# Antibody variants against diadenosine hexaphosphate hydrolase

Target, diadenosine hexaphosphate hydrolase: MIVRRCAGGVVFYANKVLIVKNDRGEWTLPKGKINEDEFQHESAVLRVKEEAGVDATVIETAGDTMYEFFSRSRQKEICNAVMWYIMETETTEYILNDDLIDGGFYKVKEALDMLTHSKEKSLVDISYKKYKDLKKQIVEGNATV

Starting antibody Fv, each chain numbered sequentially: VH: QVQLQESGPGLVKPSETLSLTCTVSGFSVSRADWHWVRQAPGKGLEWLGVIYIFGRTYYNTPFTSRLTISVDTSKNQFSLKLSSVTAADTAVYYCAREIGNSLLHWGQGTLVTVSS VL: EIVLTQSPDFQSVTPKEKVTITCRASQSVTKRLHWYQQKPDQSPKLLIKHASTLASGIPSRFSGSGSGTDFTLTINSLEAEDAATYYCQQSKNYTRTFGQGTKLEIK

Backbone model:
């Protein structure tokens, strides 16, 4: 078994979240390996840009997940330890990497139904609540000043 | 409107360090990824490097030992330093802003001549 | 390093004709290939992003196509102001590369 340290993003645009479909047919959040000389939040931004062509800004940490799958390209069991970040983007433009067969920005309710893994469904649900609260605090702070 | 303006000496002596600054107007330098591209007289575009919003840099392979790209958030600028220059480094230097993996906003360019 | 090879290097063209410029990558860049126009003494200008999407404000006579290693920029009815040098550029890698350029001149 190989343990991979990965970083990824829960990327929002208004009430929509970015999800992608891998070559196994699974709907998931964009993520990838943390390279040797990268910080975790830096890796998350870079992997989102690589996987989906999205320029995203980190808002806050979202949490972590750990799960196992079989990698056809490596012919081995993989354990992904993923550090997730709440992110936002200014547009819904995207361009998927070759190994992704589908993807885009979906309303959070739709994305929750589409996501394959229950841990990622929970992550999106919690992250969306946090994201809305953070945006509300910013708006209220600006209005009181 | 986002505007980029290159500035720096137009003449640099061989073996010295070429130093250029790009001043960003209408947008925070801390919120985007910034590129340097150059063009020798009569030649094509040559990508030099990029600095990401977290300060991570990637340089074109021939320049990895000579090139430094950095950001000054207090002045809303990013800069280029190219050490040990030769006549081959004579070029127009452009700064550019990346949006959606492409270079949408460009500076006007500044000619730097490397000559004794 | 991903090498981009454009064809032709130079073309003299008649107004209102269709012009095709190609860009071939040494390895797949997916659709992460962009086209720029540069007129004499001007900064480059983004024309096409992600192989086929027109940048804002670009006339519809410009179009792009391709994926993987083979890409095409098309000008369907050449205008006099389209005389320029055209560059492809890949963003598949962090280290970007440009094609060598294609210069278009009016006959």
């Amino acid at each position: 078994m190989i343990v991979r340290r990965c970083a990824g993003g829960v990327v929002f645009y208004a009430n929509k979240v970015l999800i992608v479909k891998n070559d196994r047919g699974e709907w998931t959040l964009p993520k990838g390996k943390i390279n040797e000389d990268e910080f975790q939040h830096e890796s998350a931004v870079l992997r989102v840009k690589e996987e989906a062509g999205v320029d995203a800004t980190v808002i806050e940490t979202a949490g972590d997940t750990m799960y196992e799958f079989f990698s056809r390209s490596r012919q081995k069991e993989i354990c992904n330890a993923v550090m997730w970040y709440i992110m936002e983007t200014e547009t819904t433009e995207y361009i998927l990497n070759d190994d992704l067969i589908d993807g885009g920005f979906y309303k959070v309710k739709e994305a929750l139904d589409m996501l394959t893994h229950s841990k990622e469904k929970s992550l999106v649900d919690i992250s969306y609540k946090k994201y809305k609260d953070l945006k509300k605090q910013i708006v209220e702070g600006n209005a009181t000043v | 409107q986002v505007q980029l303006q290159e500035s720096g000496p137009g003449l640099v002596k061989p073996s010295e360090t070429l130093s250029l600054t790009c001043t960003v107007s209408g947008f925070s330098v801390s919120r985007a990824d910034w590129h340097w591209v150059r063009q020798a007289p009569g030649k094509g575009l040559e990508w030099l490097g990029v600095i990401y919003i977290f300060g991570r840099t990637y340089y074109n392979t021939p320049f990895t030992s000579r090139l430094t790209i950095s950001v000054d958030t207090s002045k809303n600028q990013f800069s280029l330093k190219l050490s040990s220059v030769t006549a081959a480094d004579t070029a127009v230097y452009y700064c550019a802003r990346e949006i959606g993996n492409s270079l949408l906003h460009w500076g006007q360019g500044t000619l730097v001549t490397v000559s004794s | 390093e991903i090498v981009l090879t454009q064809s032709p290097d130079f073309q003299s063209v008649t107004p209102k004709e269709k012009v095709t410029i190609t860009c071939r990558a040494s390895q797949s860049v997916t659709k992460r290939l962009h086209w720029y126009q540069q007129k004499p003494d001007q900064s480059p200008k983004l024309l096409i992003k992600h192989a086929s999407t027109l940048a804002s404000g670009i006339p519809s006579r410009f179009s792009g196509s391709g994926s993987g290693t083979d890409f095409t920029l098309t000008i369907n009815s050449l205008e006099a102001e389209d005389a320029a040098t055209y560059y492809c550029q890949q963003s598949k890698n962090y280290t970007r590369t440009f094609g060598q350029g294609t210069k278009l001149e009016i006959k």

All structures and outcomes here come from computational prediction rather than measurement.

## Light-chain K to H at position 92

Light-chain K92 only grazes target N97. What does H do in its place?

Result: The edit is predicted to be damaging, so the starting design remains the incumbent. No reliable binding arrangement emerges, which the marginal original contact does not explain.

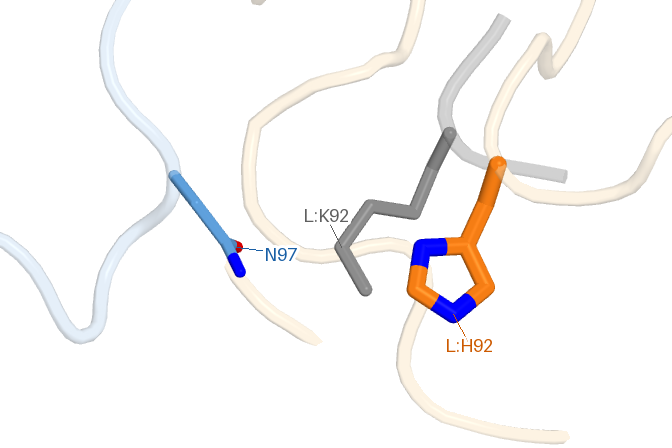
Light-chain K to H at position 92 near target N97, with the old side chain gray, the new one orange and target residues blue. Throughout, dashed lines are the polar contacts of just the one model drawn; a bond that most other predictions lack is treated as absent in the text.

## Heavy-chain Y to I at position 52, light-chain K to R at position 92

Heavy-chain Y52 rests against target L46, and light-chain K92 brushes target N97. How do I and R compare?

Result: This variant is predicted to bind more weakly. Its placement is uncertain, and neither edit can be blamed individually.

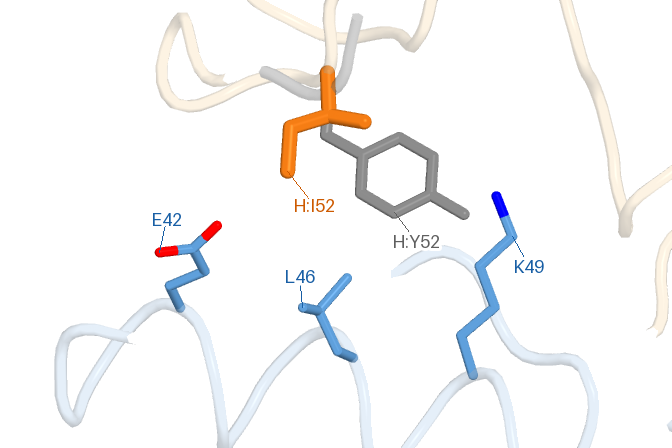
Heavy-chain Y to I at position 52, with target E42, L46 and K49.

## Heavy-chain E to P at position 98

Heavy-chain E98 forms a salt bridge with target K49, close to the like-charged target D55. What happens with P?

Result: The change is predicted to be deleterious, and the new contacts are unresolved. Losing the salt bridge may matter, as may proline's constraint on the backbone.

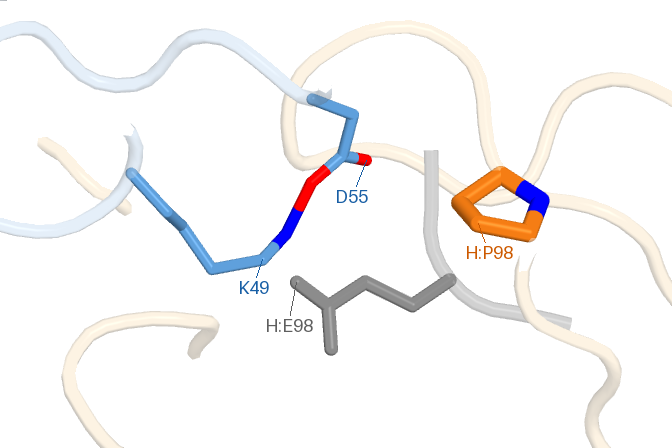
Heavy-chain E to P at position 98, with target K49 and D55.

## Heavy-chain E to T at position 98, light-chain T to S at position 30

Heavy-chain E98 pairs with target K49, while light-chain T30 touches target D98. What if both shrink?

Result: Together the edits are predicted to be damaging, leaving no dependable model of the complex. The missing charge at heavy-chain position 98 is again a suspect, though the light-chain edit may contribute.

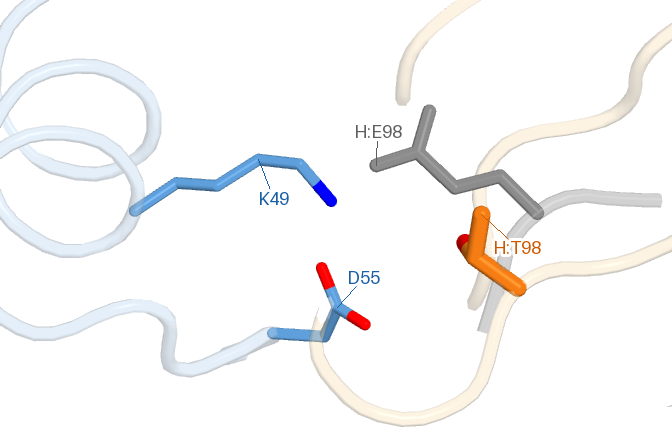
Heavy-chain E to T at position 98, with target K49 and D55.

## Heavy-chain S to Y at position 102

Heavy-chain S102, in CDR-H3, makes no consistent contact with the target. How does the larger Y fare?

Result: The edit is predicted to be advantageous, and this variant becomes the incumbent. Heavy-chain Y102 lies against target E93 and hydrogen-bonds to it, probably because the ring reaches where serine cannot. Elsewhere, heavy-chain R56 loses its packing against target E42 but keeps their salt bridge.

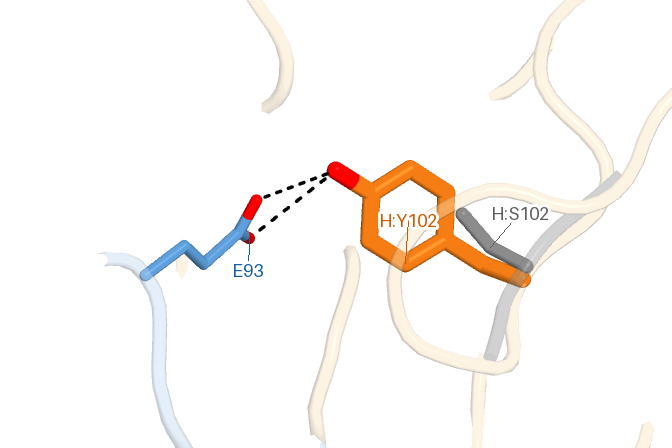
Heavy-chain S to Y at position 102, with target E93.

## Heavy-chain Y to A at position 102

Heavy-chain Y102 now offers target E93 both packing and a hydrogen bond. What does trimming it to A do?

Result: Binding is predicted to be much weaker, with no reliable placement. This supports the inference that the ring, its hydroxyl or both help hold the interface.

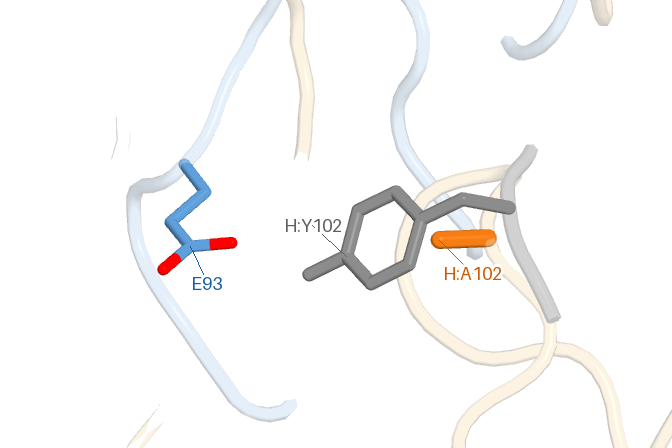
Heavy-chain Y to A at position 102, with target E93.

## Heavy-chain R to K at position 56 and R to Y at position 97

Heavy-chain R56 forms salt bridges with target D37 and E42 and hydrogen-bonds to the D37 backbone. Heavy-chain R97 scarcely meets target E90. What follows from replacing both?

Result: The pair is predicted to be strongly deleterious, and the binding geometry is uncertain. Lysine may not reproduce arginine's spread of hydrogen-bond donors, or tyrosine may disturb the base of CDR-H3.

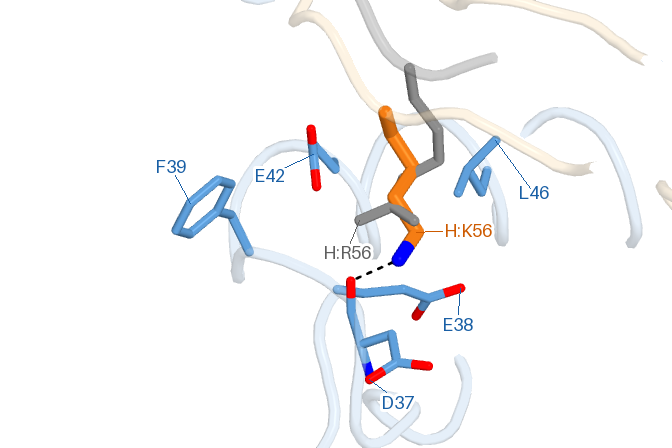
Heavy-chain R to K at position 56, with target D37, E38 and E42.

## Heavy-chain G to T at position 100, light-chain A to Q at position 55

Heavy-chain G100 hydrogen-bonds through its backbone to target D55, whereas light-chain A55 has no persistent target contact. What do T and Q change?

Result: This variant is predicted to bind much more tightly, and both edits enter the incumbent. Heavy-chain T100 keeps the backbone bond, adds a hydrogen bond to target E93 and nestles against target E93 and Y94. Light-chain Q55 finds no steady partner on the target. The contacts suggest threonine as the likelier contributor, but neither edit is tested alone.

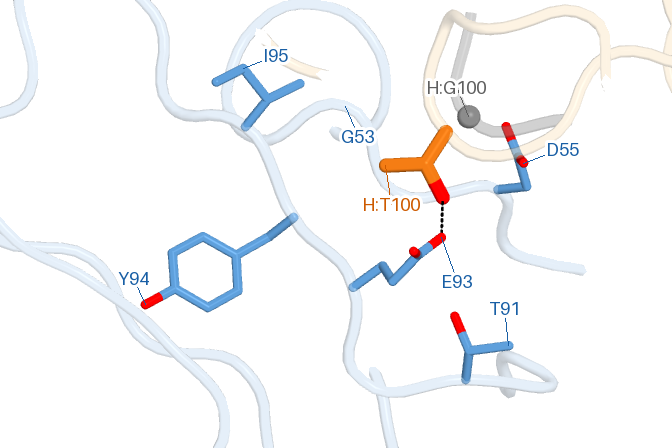
Heavy-chain G to T at position 100, with target D55, E93 and Y94.

## Heavy-chain I to E at position 53 and T to L at position 100

Heavy-chain I53 skims target V45 and A56, and heavy-chain T100 engages target D55, E93 and Y94. How do E and L fare?

Result: The combination is predicted to be severely damaging, with no trustworthy contacts to inspect. Leucine is bulkier than threonine and lacks its hydroxyl, while glutamate brings charge toward nonpolar residues. Either could be responsible.

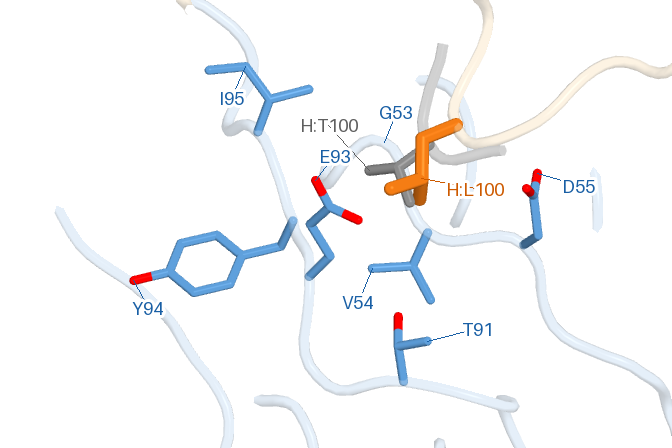
Heavy-chain T to L at position 100, with target D55, E93 and Y94.

## Heavy-chain Y to S at position 52 and R to E at position 56

In the incumbent, heavy-chain Y52 leans on target L46 and K49, and heavy-chain R56 pairs with target D37 and E42. What comes of shrinking one and reversing the other's charge?

Result: Weaker binding is predicted. The antibody sits differently, with both new residues against target F39. Repulsion from the acidic patch could drive the shift, although the edits' effects cannot be separated.

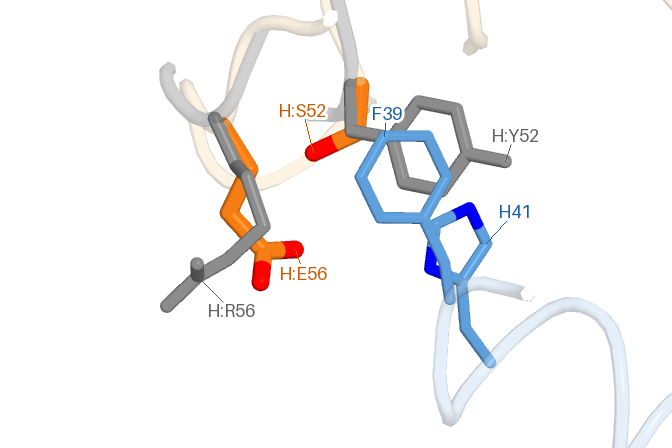
Heavy-chain Y to S at position 52 and R to E at position 56 near target F39 and H41, with the old binder overlaid on the new pose.

## Heavy-chain T to H at position 100

Heavy-chain T100 hydrogen-bonds to target D55 and E93 and touches target Y94. What does H do here?

Result: The edit is predicted to be highly deleterious. Heavy-chain H100 hydrogen-bonds to target G53, D55 and T91 and lies against target V54, D55 and E93. However, the E93 hydrogen bond and Y94 contact disappear, suggesting that threonine's particular fit matters more than added contacts.

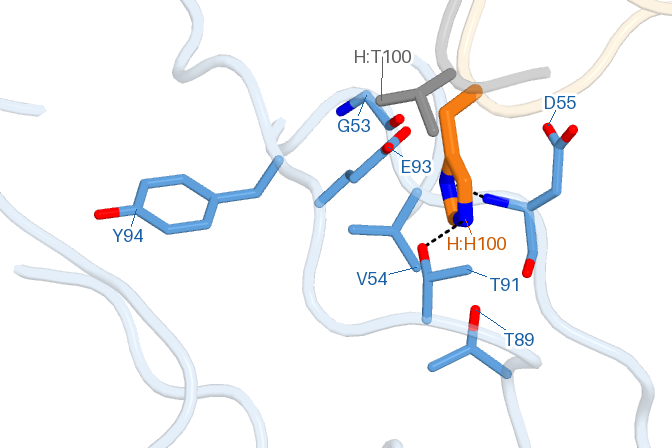
Heavy-chain T to H at position 100, with target G53, D55, T91 and E93.

## Light-chain T to Y at position 30

Light-chain T30, in CDR-L1, sits against target D98. What is the effect of Y?

Result: The change is predicted to be beneficial and joins the incumbent. Light-chain Y30 still contacts target D98, and light-chain R32 gains packing against target N97. The broader ring may help seat CDR-L1 on this target loop.

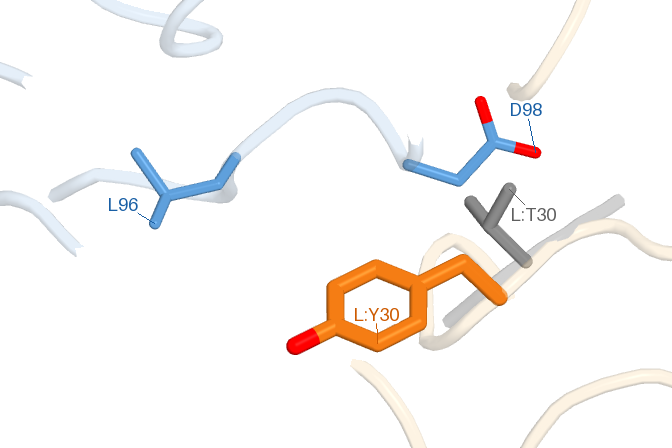
Light-chain T to Y at position 30, with target L96 and D98.

## Heavy-chain E to W at position 98 and T to Y at position 100

Heavy-chain E98 pairs with target K49, and heavy-chain T100 meets target D55, E93 and Y94. What if both become aromatic?

Result: The variant is predicted to bind far more weakly and cannot be placed with confidence. Lost polar interactions and crowding are plausible causes at either position.

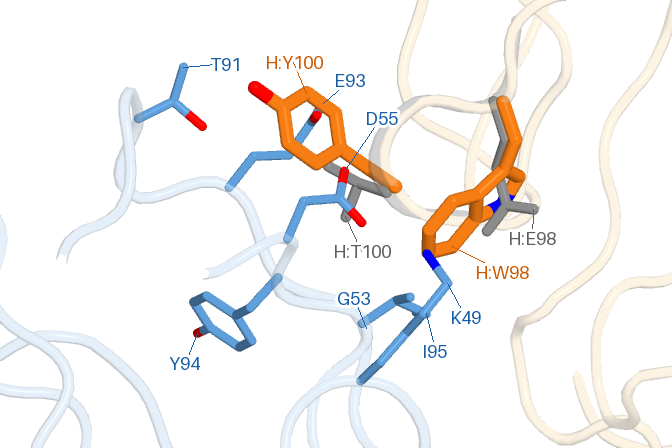
Heavy-chain E to W at position 98 and T to Y at position 100, overlaid on the earlier pose near target K49, D55 and E93.

## Heavy-chain F to W at position 54

Heavy-chain F54 lies against E42 and V45 on a target helix. How does a larger ring fare?

Result: Tryptophan is predicted to be very damaging, and no convincing arrangement emerges. The space beside the helix may be too tight for its double ring.

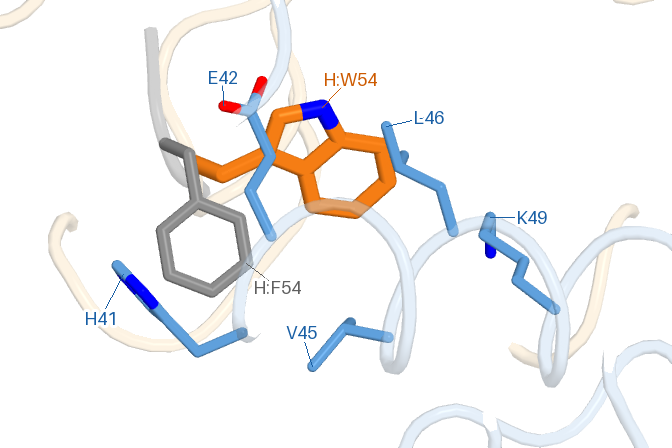
Heavy-chain F to W at position 54, overlaid on the earlier pose near target H41, E42 and V45.

## Heavy-chain N to Q at position 101

Heavy-chain N101 touches target I95 in the incumbent. What does one extra methylene do?

Result: The edit is predicted to be deleterious. Heavy-chain Q101 instead hydrogen-bonds to the backbone of target K49 and contacts target G53, which apparently does not compensate for leaving I95.

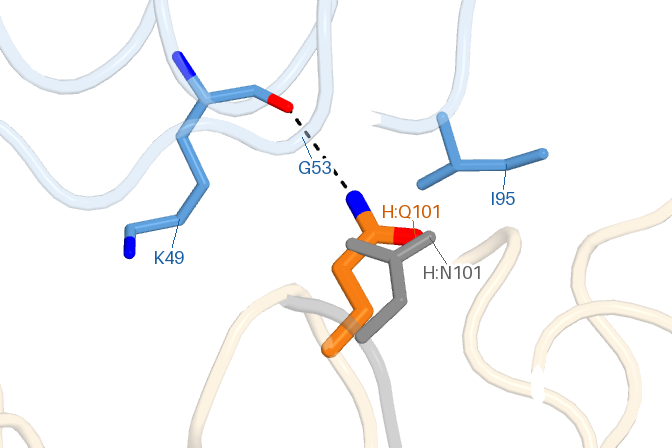
Heavy-chain N to Q at position 101, with target K49, G53 and I95.

## Heavy-chain Y to I at position 52

Heavy-chain Y52 rests on target L46 and K49. What happens when I is the only edit?

Result: The edit is predicted to be neutral, and the incumbent keeps Y. Heavy-chain I52 only grazes target L46, but heavy-chain I53 gains packing against target V45, perhaps offsetting the loss. This hints that light-chain R92 hurt the earlier paired variant, although the background has since changed.

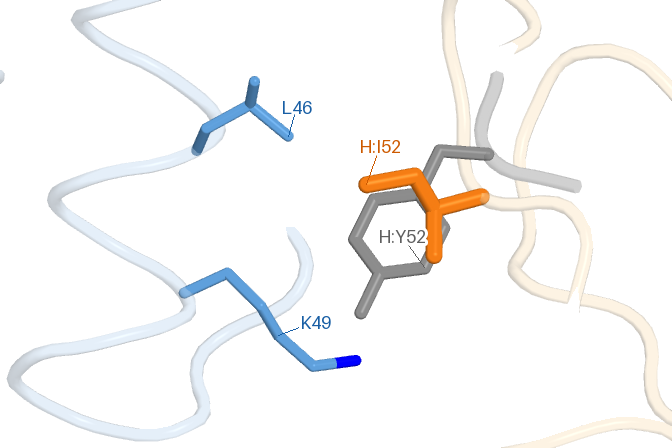
Heavy-chain Y to I at position 52, with target L46 and K49.

## What does this target want from a binder?

The best design is predicted to bind far more tightly than the start. It carries heavy-chain G to T at position 100 and S to Y at position 102, plus light-chain T to Y at position 30 and A to Q at position 55.

Its sequence: VH: QVQLQESGPGLVKPSETLSLTCTVSGFSVSRADWHWVRQAPGKGLEWLGVIYIFGRTYYNTPFTSRLTISVDTSKNQFSLKLSSVTAADTAVYYCAREITNYLLHWGQGTLVTVSS VL: EIVLTQSPDFQSVTPKEKVTITCRASQSVYKRLHWYQQKPDQSPKLLIKHASTLQSGIPSRFSGSGSGTDFTLTINSLEAEDAATYYCQQSKNYTRTFGQGTKLEIK

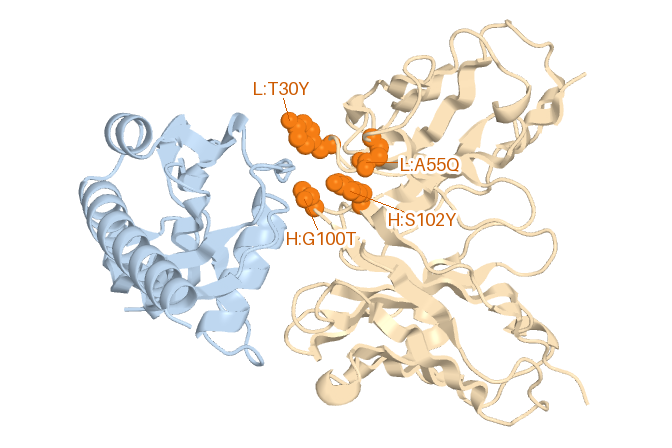
The whole final complex, with the target pale blue, the binder pale orange and side chains that differ from the start as orange spheres.

The predictions favor hydroxyl-bearing side chains that both touch and hydrogen-bond to target E93: compact T at heavy-chain position 100 and longer Y at 102. They also prefer heavy-chain N101 beside target I95 and light-chain Y30 beside target D98. Along the target helix, heavy-chain position 54 favors F over W, while 52 accepts Y or I.

Complementary charges appear worth keeping: heavy-chain D33 and E98 face target K49, and heavy-chain R56 faces target E42. Heavy-chain R31 and D33 and light-chain R32, K49, H50 and Y94 contribute modelled contacts, but no variant tests them.

The predictions disfavor bulk at heavy-chain position 100, small residues at 102, lengthening at 101, and H at light-chain position 92. They also argue against replacing heavy-chain E98 or R56, though the evidence for R56 comes only from paired edits.